# A minibinder on the helical face of an HNH protein

The surface this binder covers is mostly helical, lined with leucines and aromatic rings and bordered by lysines and arginines. It belongs to an HNH domain-containing protein from Streptococcus.

Target: MFDYRFTNFEKYNYSDVKQQKNALGKEIDEKAISNIGLHYDKIKSKESKYYERFEEIYHHKCAYCGVSTAINPALLYEIDHFFNKLQTTFGSDDLSVDIIDNLILSCRNCNQSKKEFAVNDVHSIIHPDSREIKEVFNRGEHFEIKIAPQYCKNEKIQSFYNKMKFHYRFRKLDYLLLNLYFLKEKFPKYEKLYSKLLEFRNSTPSLKKYK

Starting binder, 67 residues: MDDLSPEYLRKLARWIEIVLFDVFGDDGAGPPLLKFLPKYFRDLGLDISSLNFSFKDEDVLRLFFRP

Folding the sequences together gives this model.
Amino acid sequence: MFDYRFTNFEKYNYSDVKQQKNALGKEIDEKAISNIGLHYDKIKSKESKYYERFEEIYHHKCAYCGVSTAINPALLYEIDHFFNKLQTTFGSDDLSVDIIDNLILSCRNCNQSKKEFAVNDVHSIIHPDSREIKEVFNRGEHFEIKIAPQYCKNEKIQSFYNKMKFHYRFRKLDYLLLNLYFLKEKFPKYEKLYSKLLEFRNSTPSLKKYK
Amino acid sequence: MDDLSPEYLRKLARWIEIVLFDVFGDDGAGPPLLKFLPKYFRDLGLDISSLNFSFKDEDVLRLFFRP
């Protein structure tokens, strides 16, 4: 199954992200003096390298849409709570929303768009680390993110799709640029093509101006 | 010294045209980029005049300024 977050020229995927996050969470807990199982503050801490390892687990890509800082110089990554902080637990009754399984590397556009969206009812299939998310969303012929036919009537998935602004036109340009970035990494002669299109992307209005 | 096939390059040029039309068609930023693409691919040795990839000014305007 092709993953809508990846391009034809990328050599990696997200099949191991869940395992790698679990291993990182265990390492954090083994070295922790306090707050065992509360990973958010430790991962975002500037005094540790856990953030860099968290970002490396996601291959320096937004877990929701796949964009990289290489194609958007204004892109900032944030650590998103998949179940937002208004939800008190993740998984079992005793687990905090700050456990690493609930933490997602997100670009600002995706994080700000998702914000207060409640993922209940569909959380198991739209979690970015799930096997199912690449079956829920795909790319069309025009690089658009689409809801797959078997999920297109699910109202909660439609609401998530719309809330994340996955239907916005800039998502198509970002994906084209992502393809060209990895293309020119493999074939440097295409650097001018990438740079020119990136220049036009950077002259484009912000997400709010761009429907 | 591997490279992309001419078939893939033509497909890529077509994809770029479609995305640029969809994204920039209403705000006026697209026409300069669409003039760049034929020159760029021609410098790579690819003649894209036989594709549905029009480079006439009136065709460019139809791609970006249709109602």

Every structure and effect here is computed, so real binding may differ. Each trial makes several swaps in the binder and is compared with the baseline, the best design so far.

## The N-terminal loop and first helix

Q: Asp3 forms a salt bridge with target Lys189, Ile18 touches target His142, and Val23 meets target Arg169 and Leu173. Should Asp3 to Glu, Ile18 to Leu and Val23 to Lys gain, keep or lose binding?

A: Likely a heavy loss, with no reliable placement for the binder. Lysine may be repelled by target Arg169, though any of the swaps could contribute.

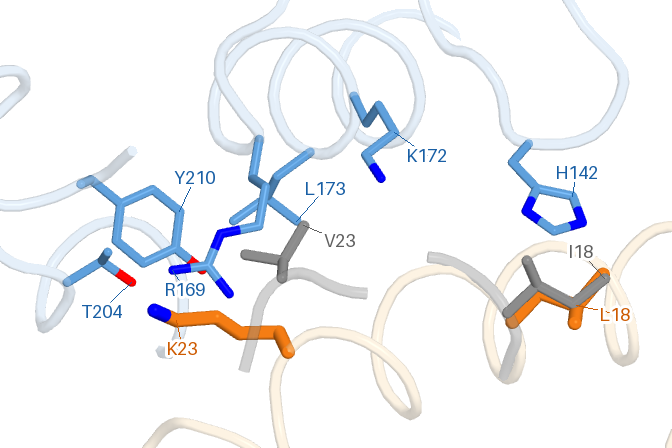
Val23 to Lys and Ile18 to Leu, overlaid on the earlier pose near target His142, Arg169 and Leu173, with old side chains gray, new ones orange and target residues blue. Throughout, dashed lines are the polar contacts of just the one model drawn; the text goes by what most predictions agree on, which may be fewer bonds.

Q: Asp2 grazes target Phe187, and Leu9 rests on target Tyr190. Any benefit from Asp2 to Ile and Leu9 to Gly?

A: None, they are a predicted liability. Ile2 still only grazes, Gly9 loses its contact, and binder Ile16 leaves target Leu193 and Leu197. Glycine removes a nonpolar side chain and may loosen the helix.

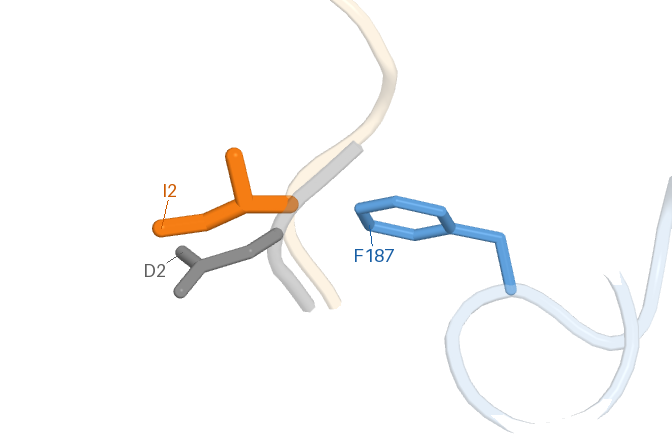
Asp2 to Ile beside target Phe187.

Q: Leu4 nestles among target Phe9, Leu183, Phe187 and Tyr190, while Asp22 pairs with target Lys172. Is binding better with Leu4 to Ala and Asp22 to His?

A: No, it is predicted to be far worse, and the pose is uncertain. Alanine probably underfills the nonpolar pocket, while histidine gives up a complementary charge.

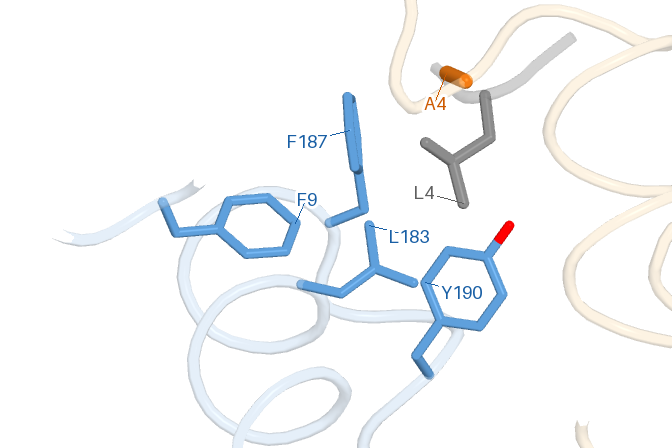
Leu4 to Ala among target Phe9, Leu183, Phe187 and Tyr190.

## Where both helices meet the target

Q: Val19 contacts target Lys172, Leu173 and Leu176, Leu33 contacts target Leu197 and Phe200, and Tyr40 contacts target Leu193. Would Val19 to Phe, Leu33 to Val and Tyr40 to Phe be a step backward?

A: Yes, predicted binding worsens sharply, leaving no dependable pose. A ring may crowd valine's space, and the shorter Val33 may leave a gap.

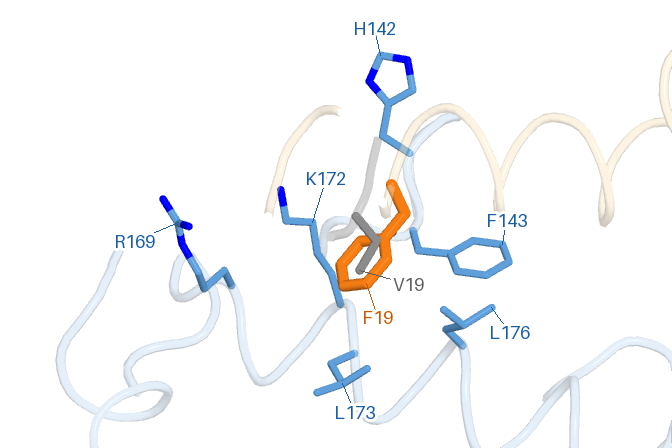
Val19 to Phe near target Lys172, Leu173 and Leu176.

Q: Asp3 pairs with target Lys189, and Tyr40 covers target Leu193. What should we expect from Asp3 to Asn and Tyr40 to Arg?

A: A large predicted loss, without a trustworthy pose. Asparagine cannot form the salt bridge, and arginine probably suits the leucine surface poorly.

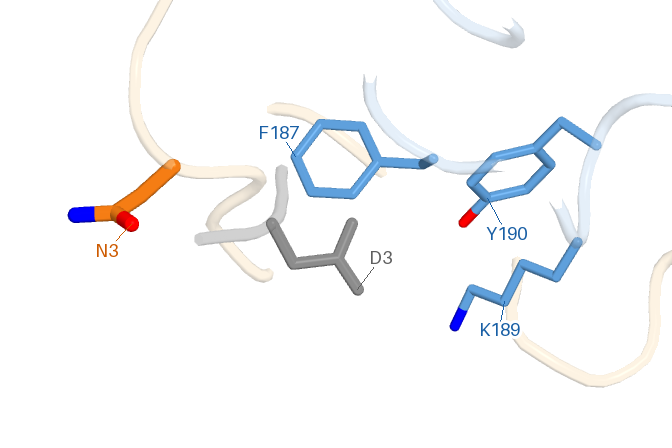
Asp3 to Asn near target Lys189 and Tyr190.

## Along the first helix

Q: Trp15 leans on target Phe143, while Leu63 has no lasting target contact. Do Trp15 to Leu and Leu63 to Ala bring any benefit?

A: Neither benefit nor harm is predicted. Leu15 keeps target Phe143 and adds Lys172 and Leu176. The binder shifts, losing its Asp3 contacts but hydrogen bonding through Tyr8 to target Asn179, so gains may offset losses.

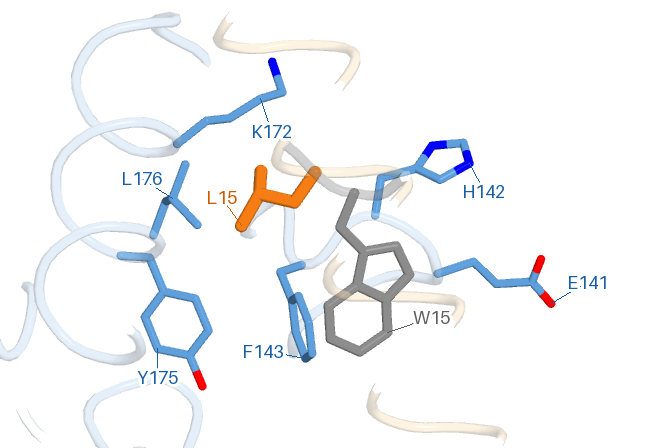
Trp15 to Leu near target Phe143, Lys172 and Leu176.

Q: Leu4 fills its pocket, Trp15 touches target Phe143, and Ile18 touches target His142. Does binding improve with Leu4 to Pro, Trp15 to Ile and Ile18 to Arg?

A: No, the prediction is about the same. Pro4 keeps only target Phe187 and Tyr190, while Ile15 and Arg18 retain the old partners. Position 15 apparently needs no large ring.

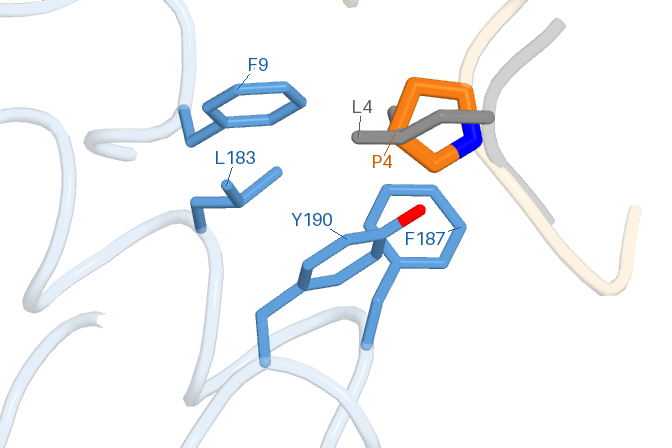
Leu4 to Pro among target Phe9, Leu183, Phe187 and Tyr190.

Q: Asp2 skims target Phe187, Val23 sits against target Arg169 and Leu173, and Phe41 brushes target Leu193. Would Asp2 to Gly, Val23 to Thr and Phe41 to Ile set the binder back?

A: Yes, a long way in the prediction, with no credible pose. Threonine resembles valine in shape but brings a hydroxyl. Both replacements for Val23 add polarity beside target Leu173, which may be costly, though neither comes alone.

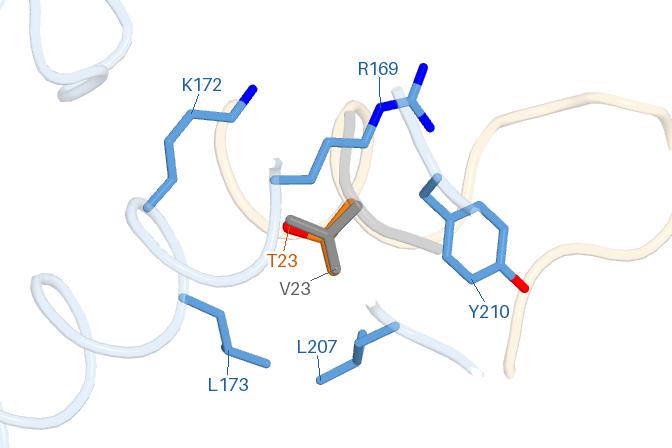
Val23 to Thr near target Arg169 and Leu173.

Q: Tyr8, Ile18 and Leu20 touch target Phe9, His142 and Leu197, respectively. How should Tyr8 to Leu, Ile18 to Glu and Leu20 to Asn fare?

A: They are likely to lose much binding, and the placement is unreliable. Polar asparagine against target Leu197 is one suspect, and the missing ring at position 8 is another.

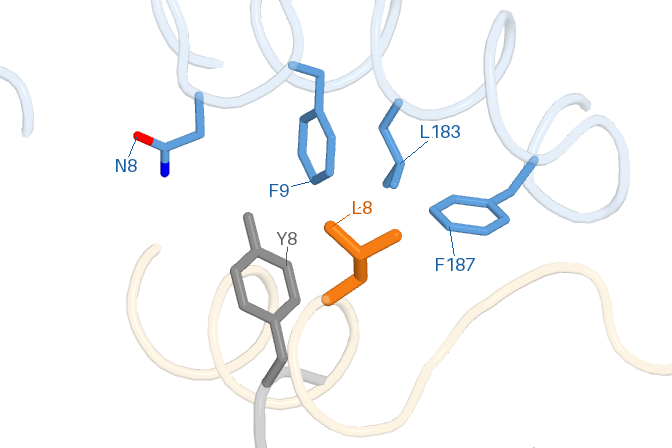
Tyr8 to Leu, overlaid on the earlier pose near target Phe9, Leu183 and Phe187.

Q: Leu4 and Leu9 both touch target Tyr190, while Arg14 has no regular target partner. Is anything gained from Leu4 to Pro, Leu9 to Val and Arg14 to Ala?

A: No, they are a severe predicted liability, with no convincing pose. Pro4 is tolerated in the earlier combination, so suspicion falls on the other swaps, or on shrinking both leucines together.

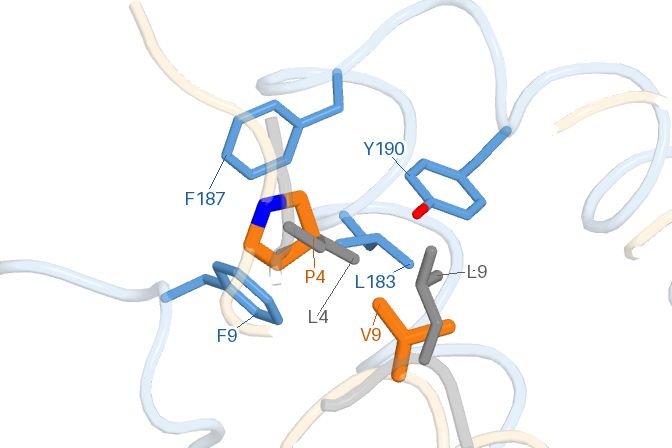
Leu4 to Pro and Leu9 to Val near target Phe187 and Tyr190.

## Around the second helix

Q: Ala29, in the loop before this helix, just reaches target Phe200, and Glu58 makes no stable target contact. Is binding better with Ala29 to Leu and Glu58 to Arg?

A: Yes, predicted binding is better, and both swaps enter the baseline. Leu29 settles against target Phe200, plausibly burying more nonpolar surface. Arg58 stays off the interface, though it could help indirectly.

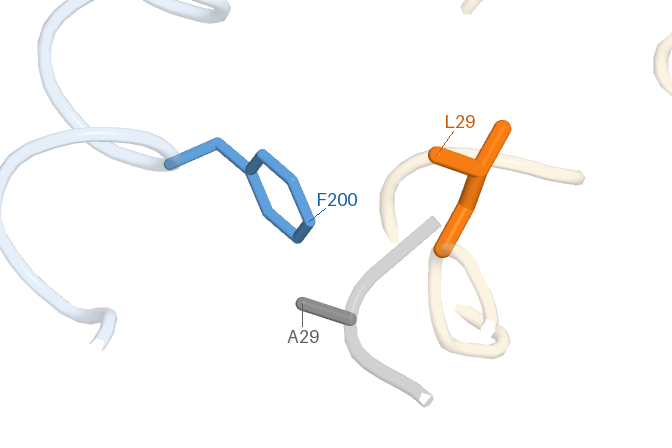
Ala29 to Leu beside target Phe200.

Q: Trp15 meets target Phe143, Tyr40 meets target Leu193, and Phe64 has no consistent target contact. Would Trp15 to Ile, Tyr40 to Phe and Phe64 to Ala be a step backward?

A: No, a predicted step forward, and all three are kept. Ile15 holds target Phe143, while Phe40 touches target Tyr190 as well as Leu193. Dropping the hydroxyl may suit this nonpolar patch, which suggests that Phe40's earlier poor showing comes from its companion swaps.

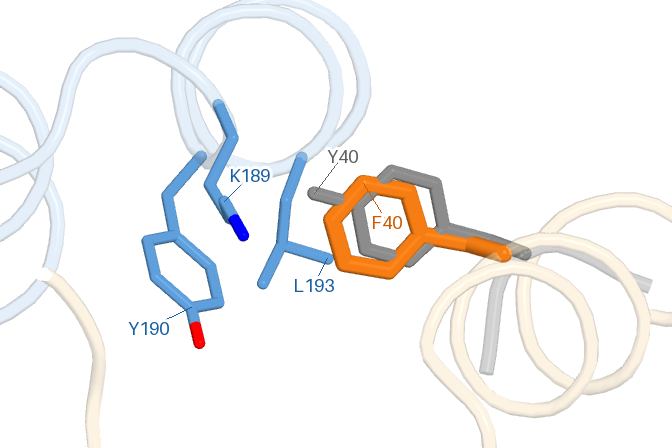
Tyr40 to Phe near target Lys189, Tyr190 and Leu193.

Q: In this baseline, neither Met1 nor Pro32 holds a lasting target contact. Should Met1 to Ser and Pro32 to Glu gain, keep or lose binding?

A: Likely a gain, and both join the baseline. Ser1 grazes target Phe187, Glu32 grazes target Lys196, and binder Asp22 adds a salt bridge to target Arg169. An acid may suit the positive border, but such faint new contacts leave the cause unclear.

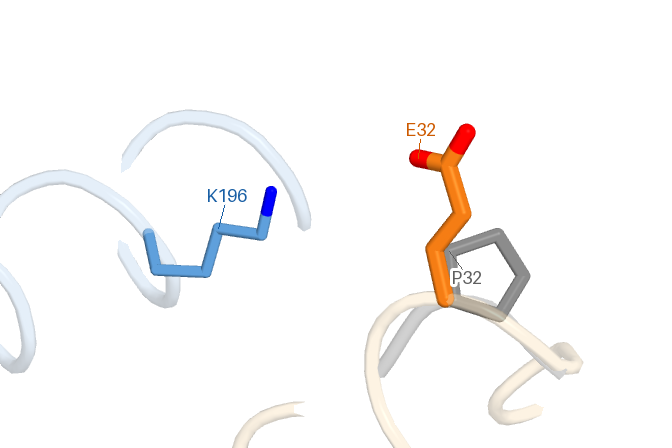
Pro32 to Glu beside target Lys196.

## The two ends of the first helix

Q: Asp3 pairs with target Lys189, Leu4 occupies its pocket, and Asp22 bridges target Arg169 and Lys172. Any benefit from Asp3 to Glu, Leu4 to Met and Asp22 to Gln?

A: None, predicted binding is far worse. Glu3 pairs with target Lys186 instead and moves against Phe9 and Leu183, which Met4 no longer touches. Gln22 offers hydrogen bonds in place of salt bridges. A charge in the nonpolar pocket and weaker pairing could both hurt.

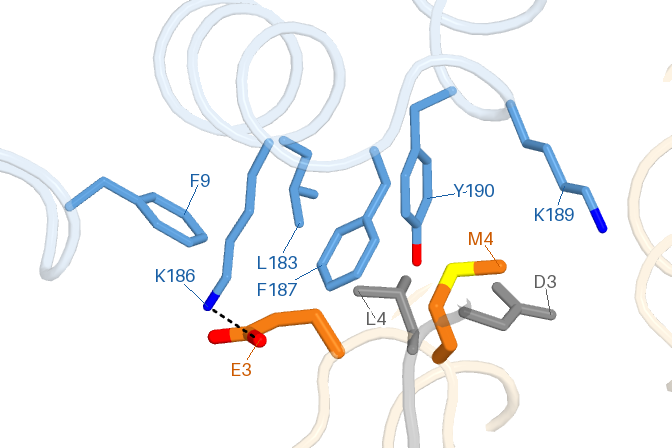
Asp3 to Glu and Leu4 to Met near target Phe9, Leu183, Lys186 and Lys189, with the old binder overlaid on the new pose.

Q: Tyr8 rests on target Phe9, while Phe65 has no steady partner on the target. Does binding improve with Tyr8 to Phe and Phe65 to Ala?

A: No, it is expected to be much worse. Phe8 moves to target Leu183, and binder Asp3 loses its salt bridge and hydrogen bond. The hydroxyl may help position this end, or Phe65 may support the binder's fold.

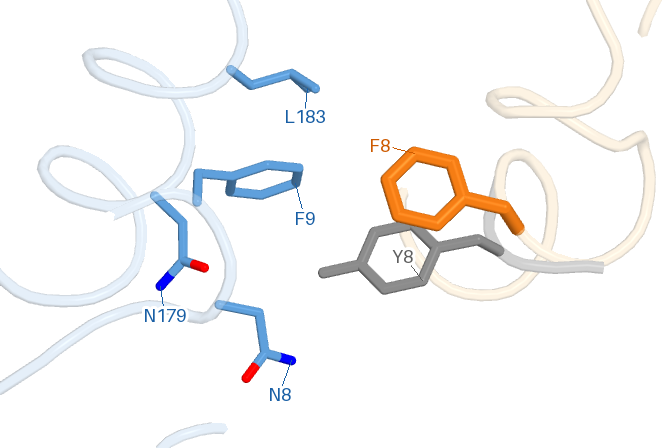
Tyr8 to Phe near target Phe9, Asn179 and Leu183.

Q: Leu4 sits in its pocket, and Phe24 lies against target Leu173, Phe200 and Thr204. Would Leu4 to Pro and Phe24 to Tyr be a setback?

A: No, the prediction is more like standing still, so the baseline stays. Pro4 again keeps only target Phe187 and Tyr190. Tyr24 retains the old contacts and adds target Ser206, suggesting room for a hydroxyl at this edge.

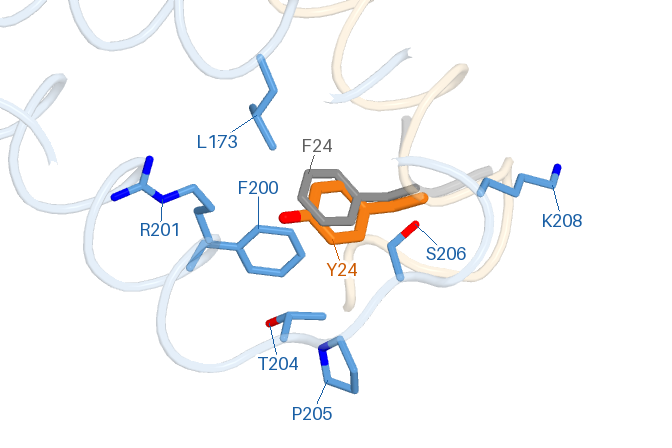
Phe24 to Tyr near target Leu173, Phe200, Thr204 and Ser206.

## What this target wants

The best design carries Met1 to Ser, Trp15 to Ile, Ala29 to Leu, Pro32 to Glu, Tyr40 to Phe, Glu58 to Arg and Phe64 to Ala. It is predicted to bind far better than the start, with a confidently modelled interface.

Final binder: SDDLSPEYLRKLARIIEIVLFDVFGDDGLGPELLKFLPKFFRDLGLDISSLNFSFKDRDVLRLAFRP

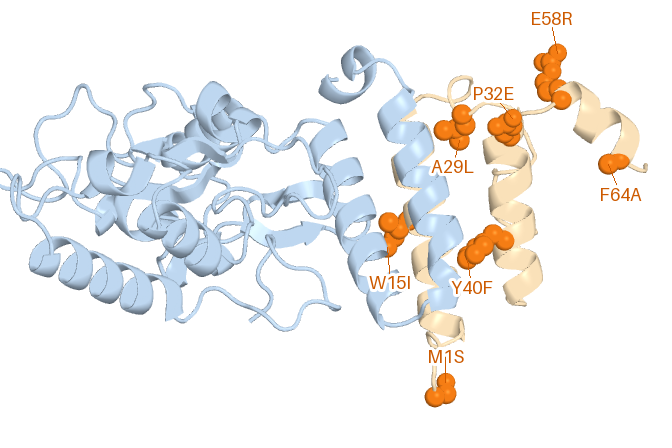
The final complex, with the target pale blue, the binder pale orange and the changed side chains as orange spheres.

The predictions favor a broad nonpolar face. Binder Leu4, Tyr8, Leu9 and Phe40 cover the region around target Phe9 and Tyr190. Binder Ile16, Val19, Leu20 and Val23 follow the target's leucines, while Phe24, Leu29 and Leu33 gather around target Phe200. At the borders, the predictions favor binder Asp3 facing target Lys189 and binder Asp22 facing target Arg169 and Lys172.

Position 15 accepts smaller nonpolar side chains, position 24 accepts tyrosine, and position 4 sometimes tolerates proline. The predictions argue against polar side chains at 20 and 23, arginine at 40, extra bulk at 19, shrinking Leu9, and replacing Asp3, Tyr8 or Asp22. Because every trial combines swaps, these preferences remain inferences.